# Minibinder mutations against UPF0235 protein KKG35_11820

The target was the bacterial UPF0235 protein KKG35_11820.

Target sequence: MPYLSAGGDNAVLLEIYVQPKSSKNRVCGIHNRMLKIAITAPPVDGKANSQITAFLAKLFRVPKSAVTLVSGLQGRTKKVSVSGINLEQARAVLSTIL

Starting binder sequence: SIEEKREFLLQSKNVSTYVELVQELQQSGRRFSRAELERMVRARLKGASPRFINIMVEVLLQVQKELAQQ

A model of the two together, with the target as the first chain:
């Protein structure tokens, strides 16, 4: 999983590719070695970023406050920290949906 | 470049400190001065070099600008 790495103690880093203005929020698969995520929000006023954090929090069963955009706040390619899980736990979740 | 410094931080042993401070910027709803950010970084990173502290502060200043633009 080239898009997934350790993010320090009990956290992971995700590299994602975001497709905005979609019909529903979902994991679309792998795009260019990144986790491709569709979201319904338009790419304006941080609404896409808020939907991304909420979607990933639900996916990994962590609080929304545990999901942090650490790179690419203005772009479609983003790096995201997810606290409260380790690599093994994150791989287990992603294996059930990819 | 600032993106090279950000990538350096993401690959460092202090990535969790960087993430915590980004979270604080997002959750606070205020802008911090350079001096305030330096104090926050120093409080969390005991024994870090002045150069490393400056890199983190520079990247946090940029993140703060990016958050204000979204």
């Amino acid at each position: 999983m080239p898009y997934l790495s350790a993010g320090g103690d009990n956290a992971v880093l995700l590299e994602i590719y975001v497709q905005p203005k979609s019909s529903k929020n979902r994991v679309c698969g792998i795009h260019n070695r990144m986790l491709k995520i569709a979201i319904t929000a338009p790419p304006v006023d941080g609404k896409a970023n808020s939907q991304i954090t909420a979607f990933l929090a639900k996916l990994f069963r962590v609080p929304k406050s545990a999901v942090t955009l650490v790179s690419g706040l203005q772009g479609r390619t983003k790096k995201v920290s997810v606290s409260g899980i380790n690599l093994e736990q994150a791989r287990a979740v992603l294996s059930t949906i990819l | 470049s600032i993106e090279e410094k950000r990538e350096f931080l993401l690959q460092s042993k202090n990535v969790s400190t960087y993430v915590e401070l980004v979270q604080e910027l997002q959750q606070s709803g205020r802008r911090f001065s350079r001096a305030e950010l330096e104090r926050m970084v120093r409080a969390r990173l005991k024994g870090a070099s002045p150069r490393f502290i400056n890199i983190m502060v520079e990247v946090l200043l940029q993140v703060q600008k990016e958050l204000a633009q979204q």

All structures and binding outcomes here were computed by a structure prediction model, not measured.

## Trial 1: L to F at position 67, Q to G at position 70

Computed binding went down sharply from the starting binder, which remained the working design. In binder helix 4, F67 lay against target L73 as leucine had. The binder's terminal Q70 had rested on target G46 and hydrogen-bonded to N49, whereas glycine only grazed the target. Losing that amide was a plausible cost, though neither mutation was tested alone.

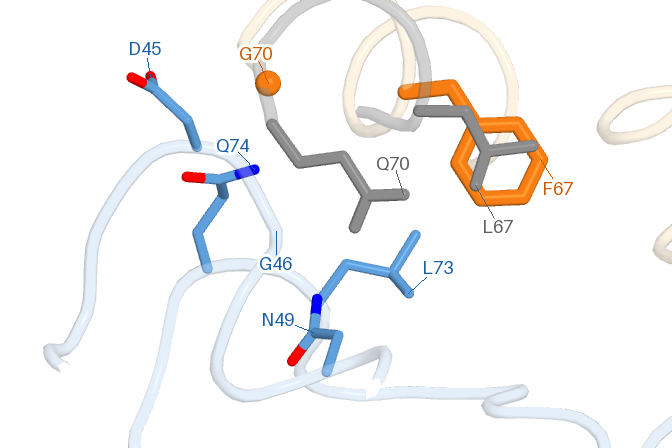
Q70G and L67F near target G46, N49 and L73, with old side chains gray, new ones orange and target residues blue. Here and below, any dashes link polar atoms that lie close in one sampled model; the text counts only contacts that most of the models share.

## Trial 2: L to E at position 67

This mutation scored below the working design and was dropped. Glutamate still contacted target L73, and binder Q26 gained a hydrogen bond to the backbone of target L69. A charged carboxylate was probably a poorer partner than leucine for the nonpolar L73.

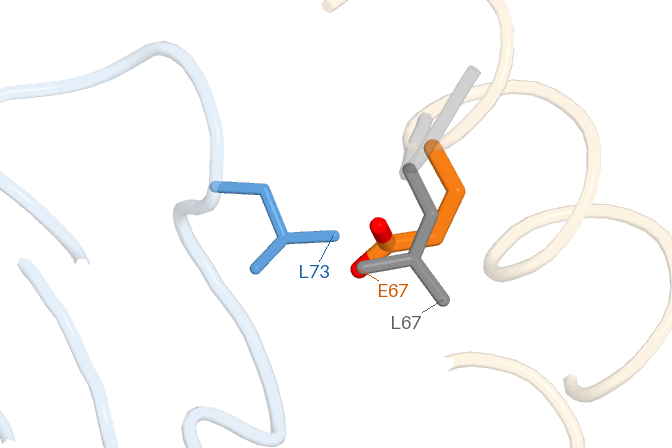
L67E beside target L73.

## Trial 3: Q to Y at position 26, Q to L at position 27, E to S at position 66

The variant was far inferior by the score and could not be placed reliably on the target. In binder helix 2, Q26 had only brushed target T68 and L69, and Q27 had no lasting contact. E66 had hydrogen-bonded to target Q74 through its backbone, which serine could also offer, so the contacts did not explain the drop.

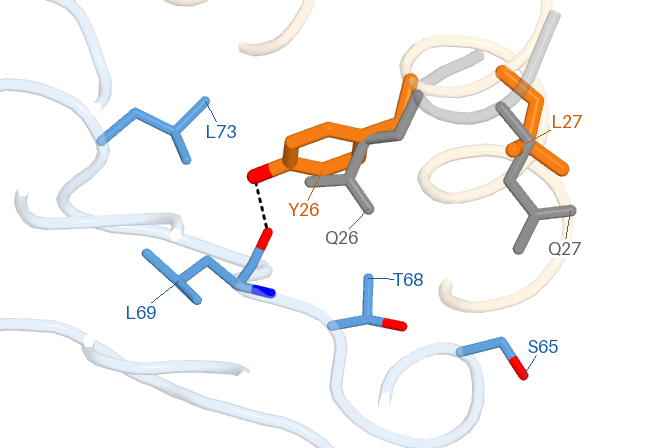
Q26Y and Q27L with target S65, T68, L69 and L73.

## Trial 4: L to F at position 67, Q to L at position 69

Computed binding went down, and the pair was discarded. Binder F67 kept the contact with target L73, but binder L69 scarcely reached target Q74, which glutamine had lain against. The shorter, branched side chain may have lacked reach, although phenylalanine could also have contributed.

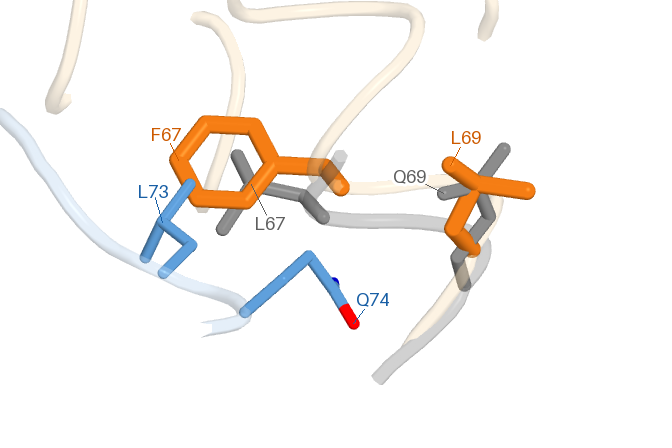
L67F and Q69L beside target L73 and Q74.

## Trial 5: R to Q at position 6, Q to M at position 69

This pair scored above the starting binder and became the working design. In binder helix 1, R6 had rested on target S71, while Q6 only skimmed V70 and S71. Binder M69 preserved the contact with target Q74, perhaps because methionine is long and unbranched like glutamine. The contacts did not reveal which mutation helped.

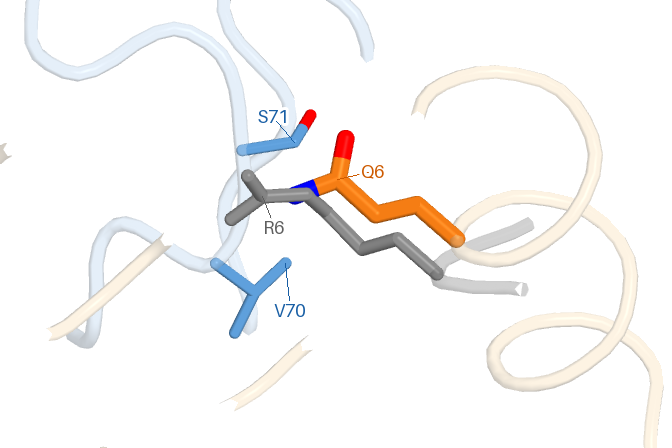
R6Q near target V70 and S71.

## Trial 6: V to L at position 22, K to P at position 46

The result was inferior by the score and was set aside. Binder L22 added target V70 to valine's contact with T68, but binder L10, V15 and Y18 lost contacts with target K79, G7 and V70, respectively. Position 46, in a binder loop, had no lasting target contact with either residue. Proline may have shifted the helices by constraining that loop, but its effect was not isolated.

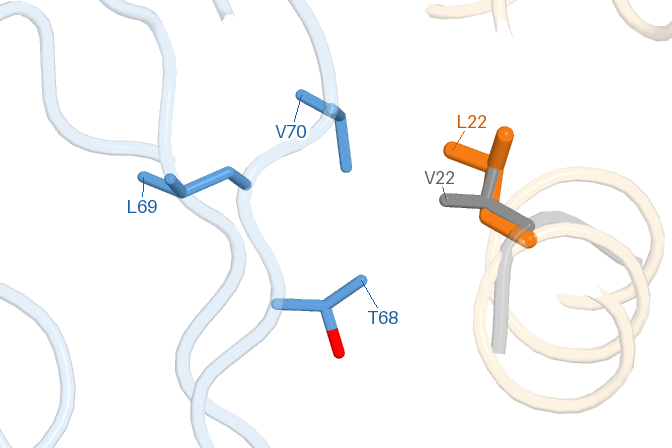
V22L with target T68, L69 and V70.

## Trial 7: V to R at position 19, E to D at position 66, L to F at position 67

Computed binding went down steeply, leaving no dependable model of the complex. Binder V19 had sat against T68 and S81 on the target's strands, where a long, charged arginine may have fitted poorly. The other mutations altered the binder side chains facing target Q74 and L73, so the cause stayed uncertain.

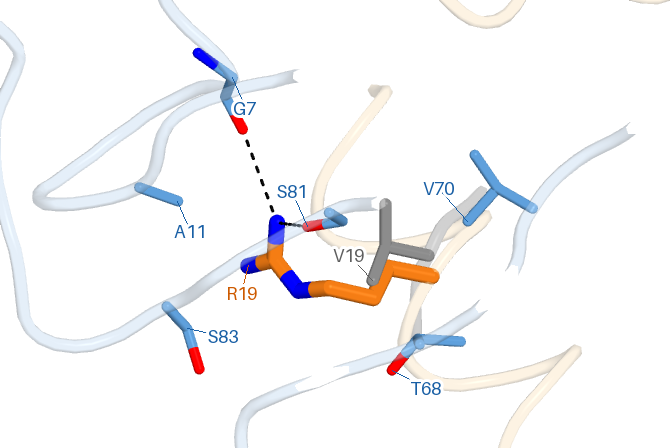
V19R with target G7, T68, V70 and S81.

## Trial 8: V to Y at position 63

Tyrosine was superior by the score and joined the working design. Valine, in binder helix 4, had hardly reached target V70. Y63 packed against both V70 and L73 and hydrogen-bonded to the backbone of target L69. The ring apparently covered a nonpolar patch while carrying its hydroxyl to the strand's backbone.

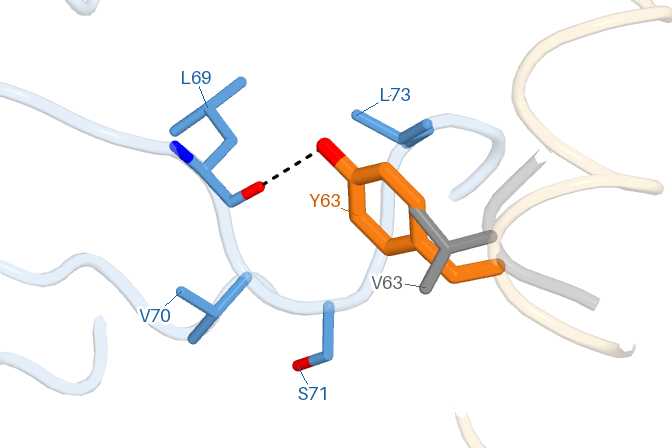
V63Y with target L69, V70, S71 and L73.

## Trial 9: V to D at position 15, V to H at position 22, Y to K at position 63

These mutations scored far below the working design, and the binder's placement became uncertain. Binder V15 had lain on target G7, V22 had grazed T68 and L69, and Y63 had covered V70 and L73. Charged or polar replacements probably suited these surfaces poorly, though their effects could not be separated.

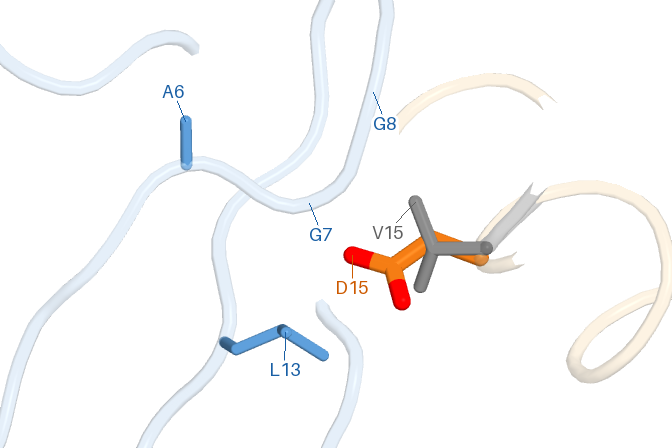
V15D, overlaid on the earlier design's pose, with target A6, G7, G8 and L13.

## Trial 10: Q to M at position 6, Y to V at position 63

Computed binding went down a long way. In the working design's model, binder Q6 hydrogen-bonded to target S71 and the V70 backbone, whereas methionine only packed against S71. Binder V63 lost the bond to target L69 and made just glancing contact with V70 and L73. Undoing trial 8 likely accounted for part of the loss.

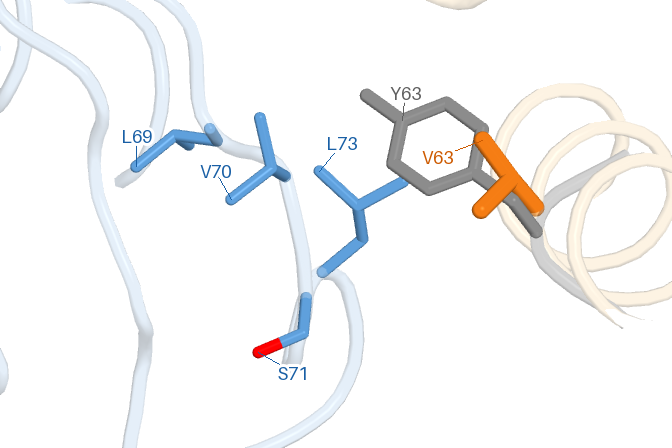
Y63V with target L69, V70, S71 and L73.

## Trial 11: L to M at position 10, Y to W at position 63, E to Y at position 66

By the score this variant was far inferior, and no trustworthy binding arrangement emerged. Binder L10 had nestled against target L13, V70 and K79, while Y63 and E66 had hydrogen-bonded to the backbone of target L69 and L73, respectively. Tryptophan lacks tyrosine's hydroxyl, and two enlarged neighbors may have crowded the target's L73 loop.

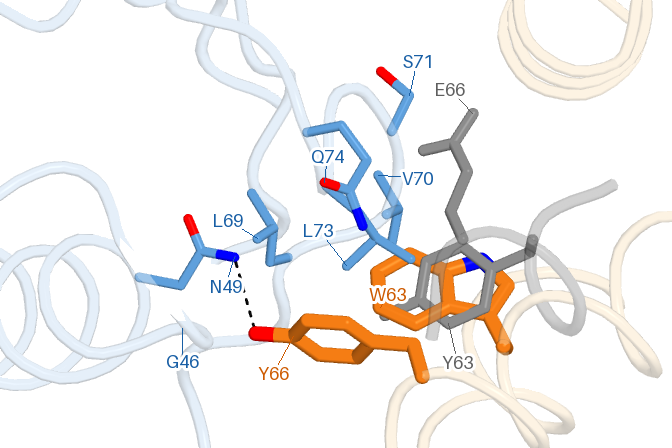
Y63W and E66Y with target L69, V70, L73 and Q74.

## Trial 12: V to A at position 15, Y to F at position 63

The pair scored well below the working design. Binder F63 still covered target V70 and L73 but lacked the bond to L69, and A15 fell short of target G7. Binder Y18 also lost its hold on target V70, although Q23 gained a bond to the backbone of target S65. The ring alone seemed insufficient, but alanine could have shared the cost.

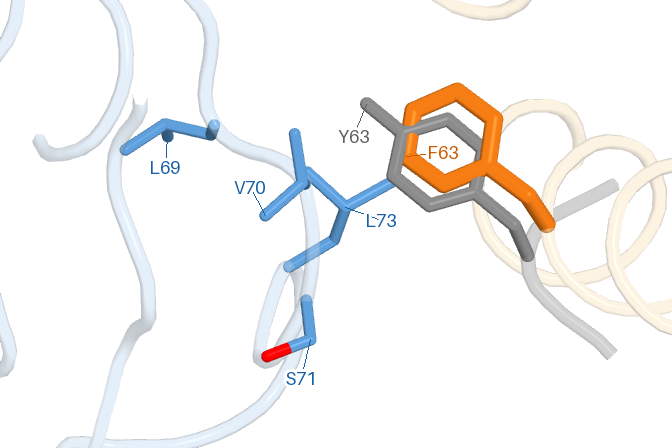
Y63F with target L69, V70, S71 and L73.

## Trial 13: E to D at position 7, V to N at position 19, L to W at position 67

Computed binding went down heavily, and the binder found no reliable position. Binder E7 had formed a salt bridge with target K79, which the shorter aspartate might struggle to reach. N19 put a polar amide where valine had met target T68 and S81, and W67 added bulk beside target L73. Any of these could have mattered.

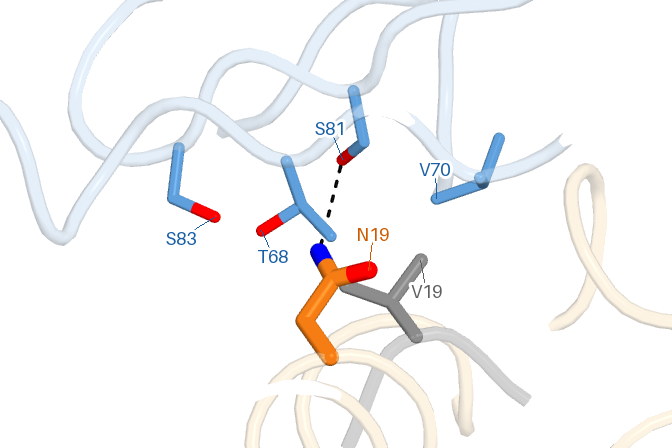
V19N with target T68, V70, S81 and S83.

## Trial 14: V to L at position 22, Q to K at position 23, Q to E at position 27

This combination was superior by the score and became the working design. Binder L22 packed against target V70, where valine had only brushed T68 and L69. K23 exchanged glutamine's packing and hydrogen bond at target T68 for packing on S65 and a bond to its backbone. Position 27 still had no lasting target contact, and binder Y18 lost its bond to the V70 backbone. Leucine had also appeared in the lower-scoring trial 6, so its value may have depended on the accompanying mutations.

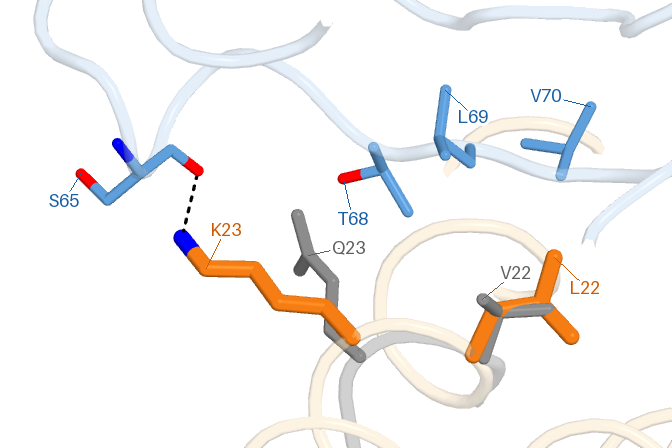
Q23K and V22L with target S65, T68, L69 and V70.

## Trial 15: V to D at position 19, L to T at position 67

The variant scored far below the working design and gave no convincing complex. Binder V19 had packed against target T68 and S81, and L67 against L73. Covering aspartate's charge would be costly, and threonine offers less nonpolar surface than leucine. Every replacement of V19 had been polar or charged and had scored poorly, though never as a lone mutation.

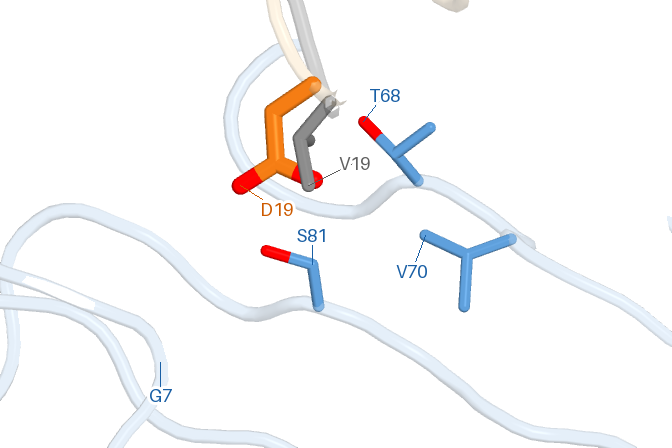
V19D, overlaid on the earlier design's pose, with target G7, T68, V70 and S81.

## Trial 16: Q to R at position 6, L to V at position 45, Y to I at position 63

Computed binding went down markedly. Binder position 6 only grazed target S71 before and after, and loop position 45 made no lasting target contact. I63 lost the bond to target L69 and hardly reached V70 and L73. Binder Q26 gained a bond to the L69 backbone, but E66 lost its packing on L73 and Q70 its bond to target N49. Removing tyrosine seemed the likeliest cause.

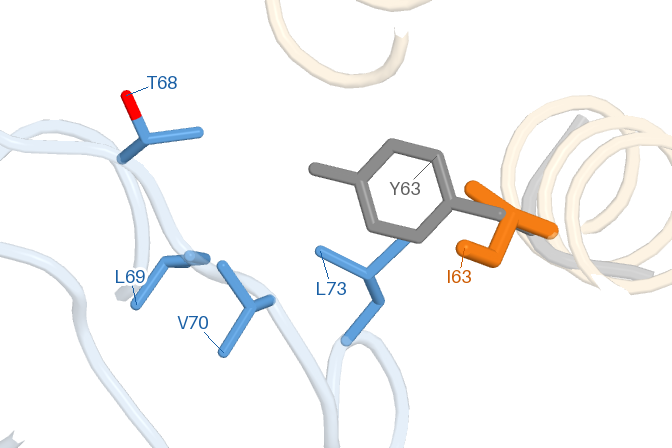
Y63I with target T68, L69, V70 and L73.

## Trial 17: Y to L at position 63

Leucine was far inferior by the score and was not kept. It lost the bond to target L69 and only skimmed V70 and L73, while binder E66 and Q70 again lost the same contacts. New bonds from binder Q6 and Y18 to the target's V70 backbone did not compensate. This lone mutation suggested that tyrosine also helped seat the rest of helix 4.

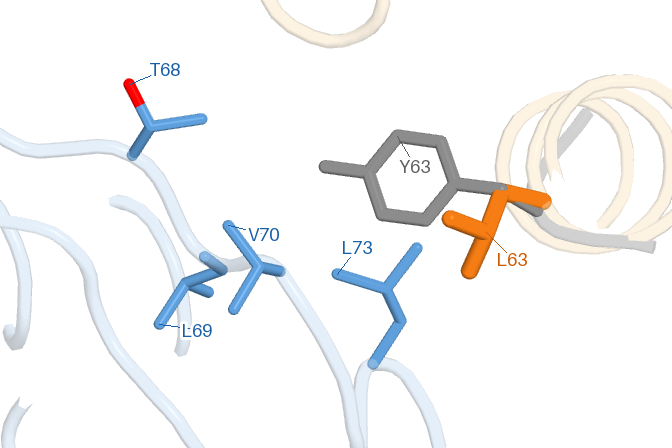
Y63L with target T68, L69, V70 and L73.

## The resulting design

The best design overall came from trial 14 and carried Q6, L22, K23, E27, Y63 and M69. It scored far above the starting binder, with a confidently predicted interface.

Final binder sequence: SIEEKQEFLLQSKNVSTYVELLKELQESGRRFSRAELERMVRARLKGASPRFINIMVEVLLQYQKELAMQ

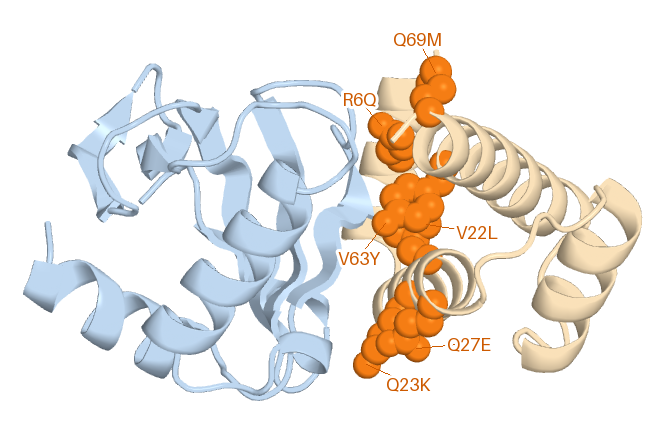
The final complex, with the target pale blue, the binder pale orange and side chains differing from the start as orange spheres.

## What the target wanted from a binder

The predictions most clearly favored tyrosine at binder position 63, with its ring over target V70 and L73 and a hydrogen bond to the L69 backbone. Nearby, they favored leucine over glutamate at 67, facing target L73. With less direct evidence, they favored E66 and M69 along target L73 and Q74, and Q70 bonding to target N49.

Across the target's strands, the favored binder used nonpolar side chains: L10 on L13 and V70, V15 on G7, V19 on T68 and S81, and L22 on V70. Binder E7 paired with target K79, and binder K23 bonded to the S65 backbone. These preferences were tested only in combinations.

The predictions argued against replacing Y63 or putting glutamate at 67 and, more tentatively, against polar or charged residues at 19, alanine or aspartate at 15, larger aromatics at 67, and glycine at 70.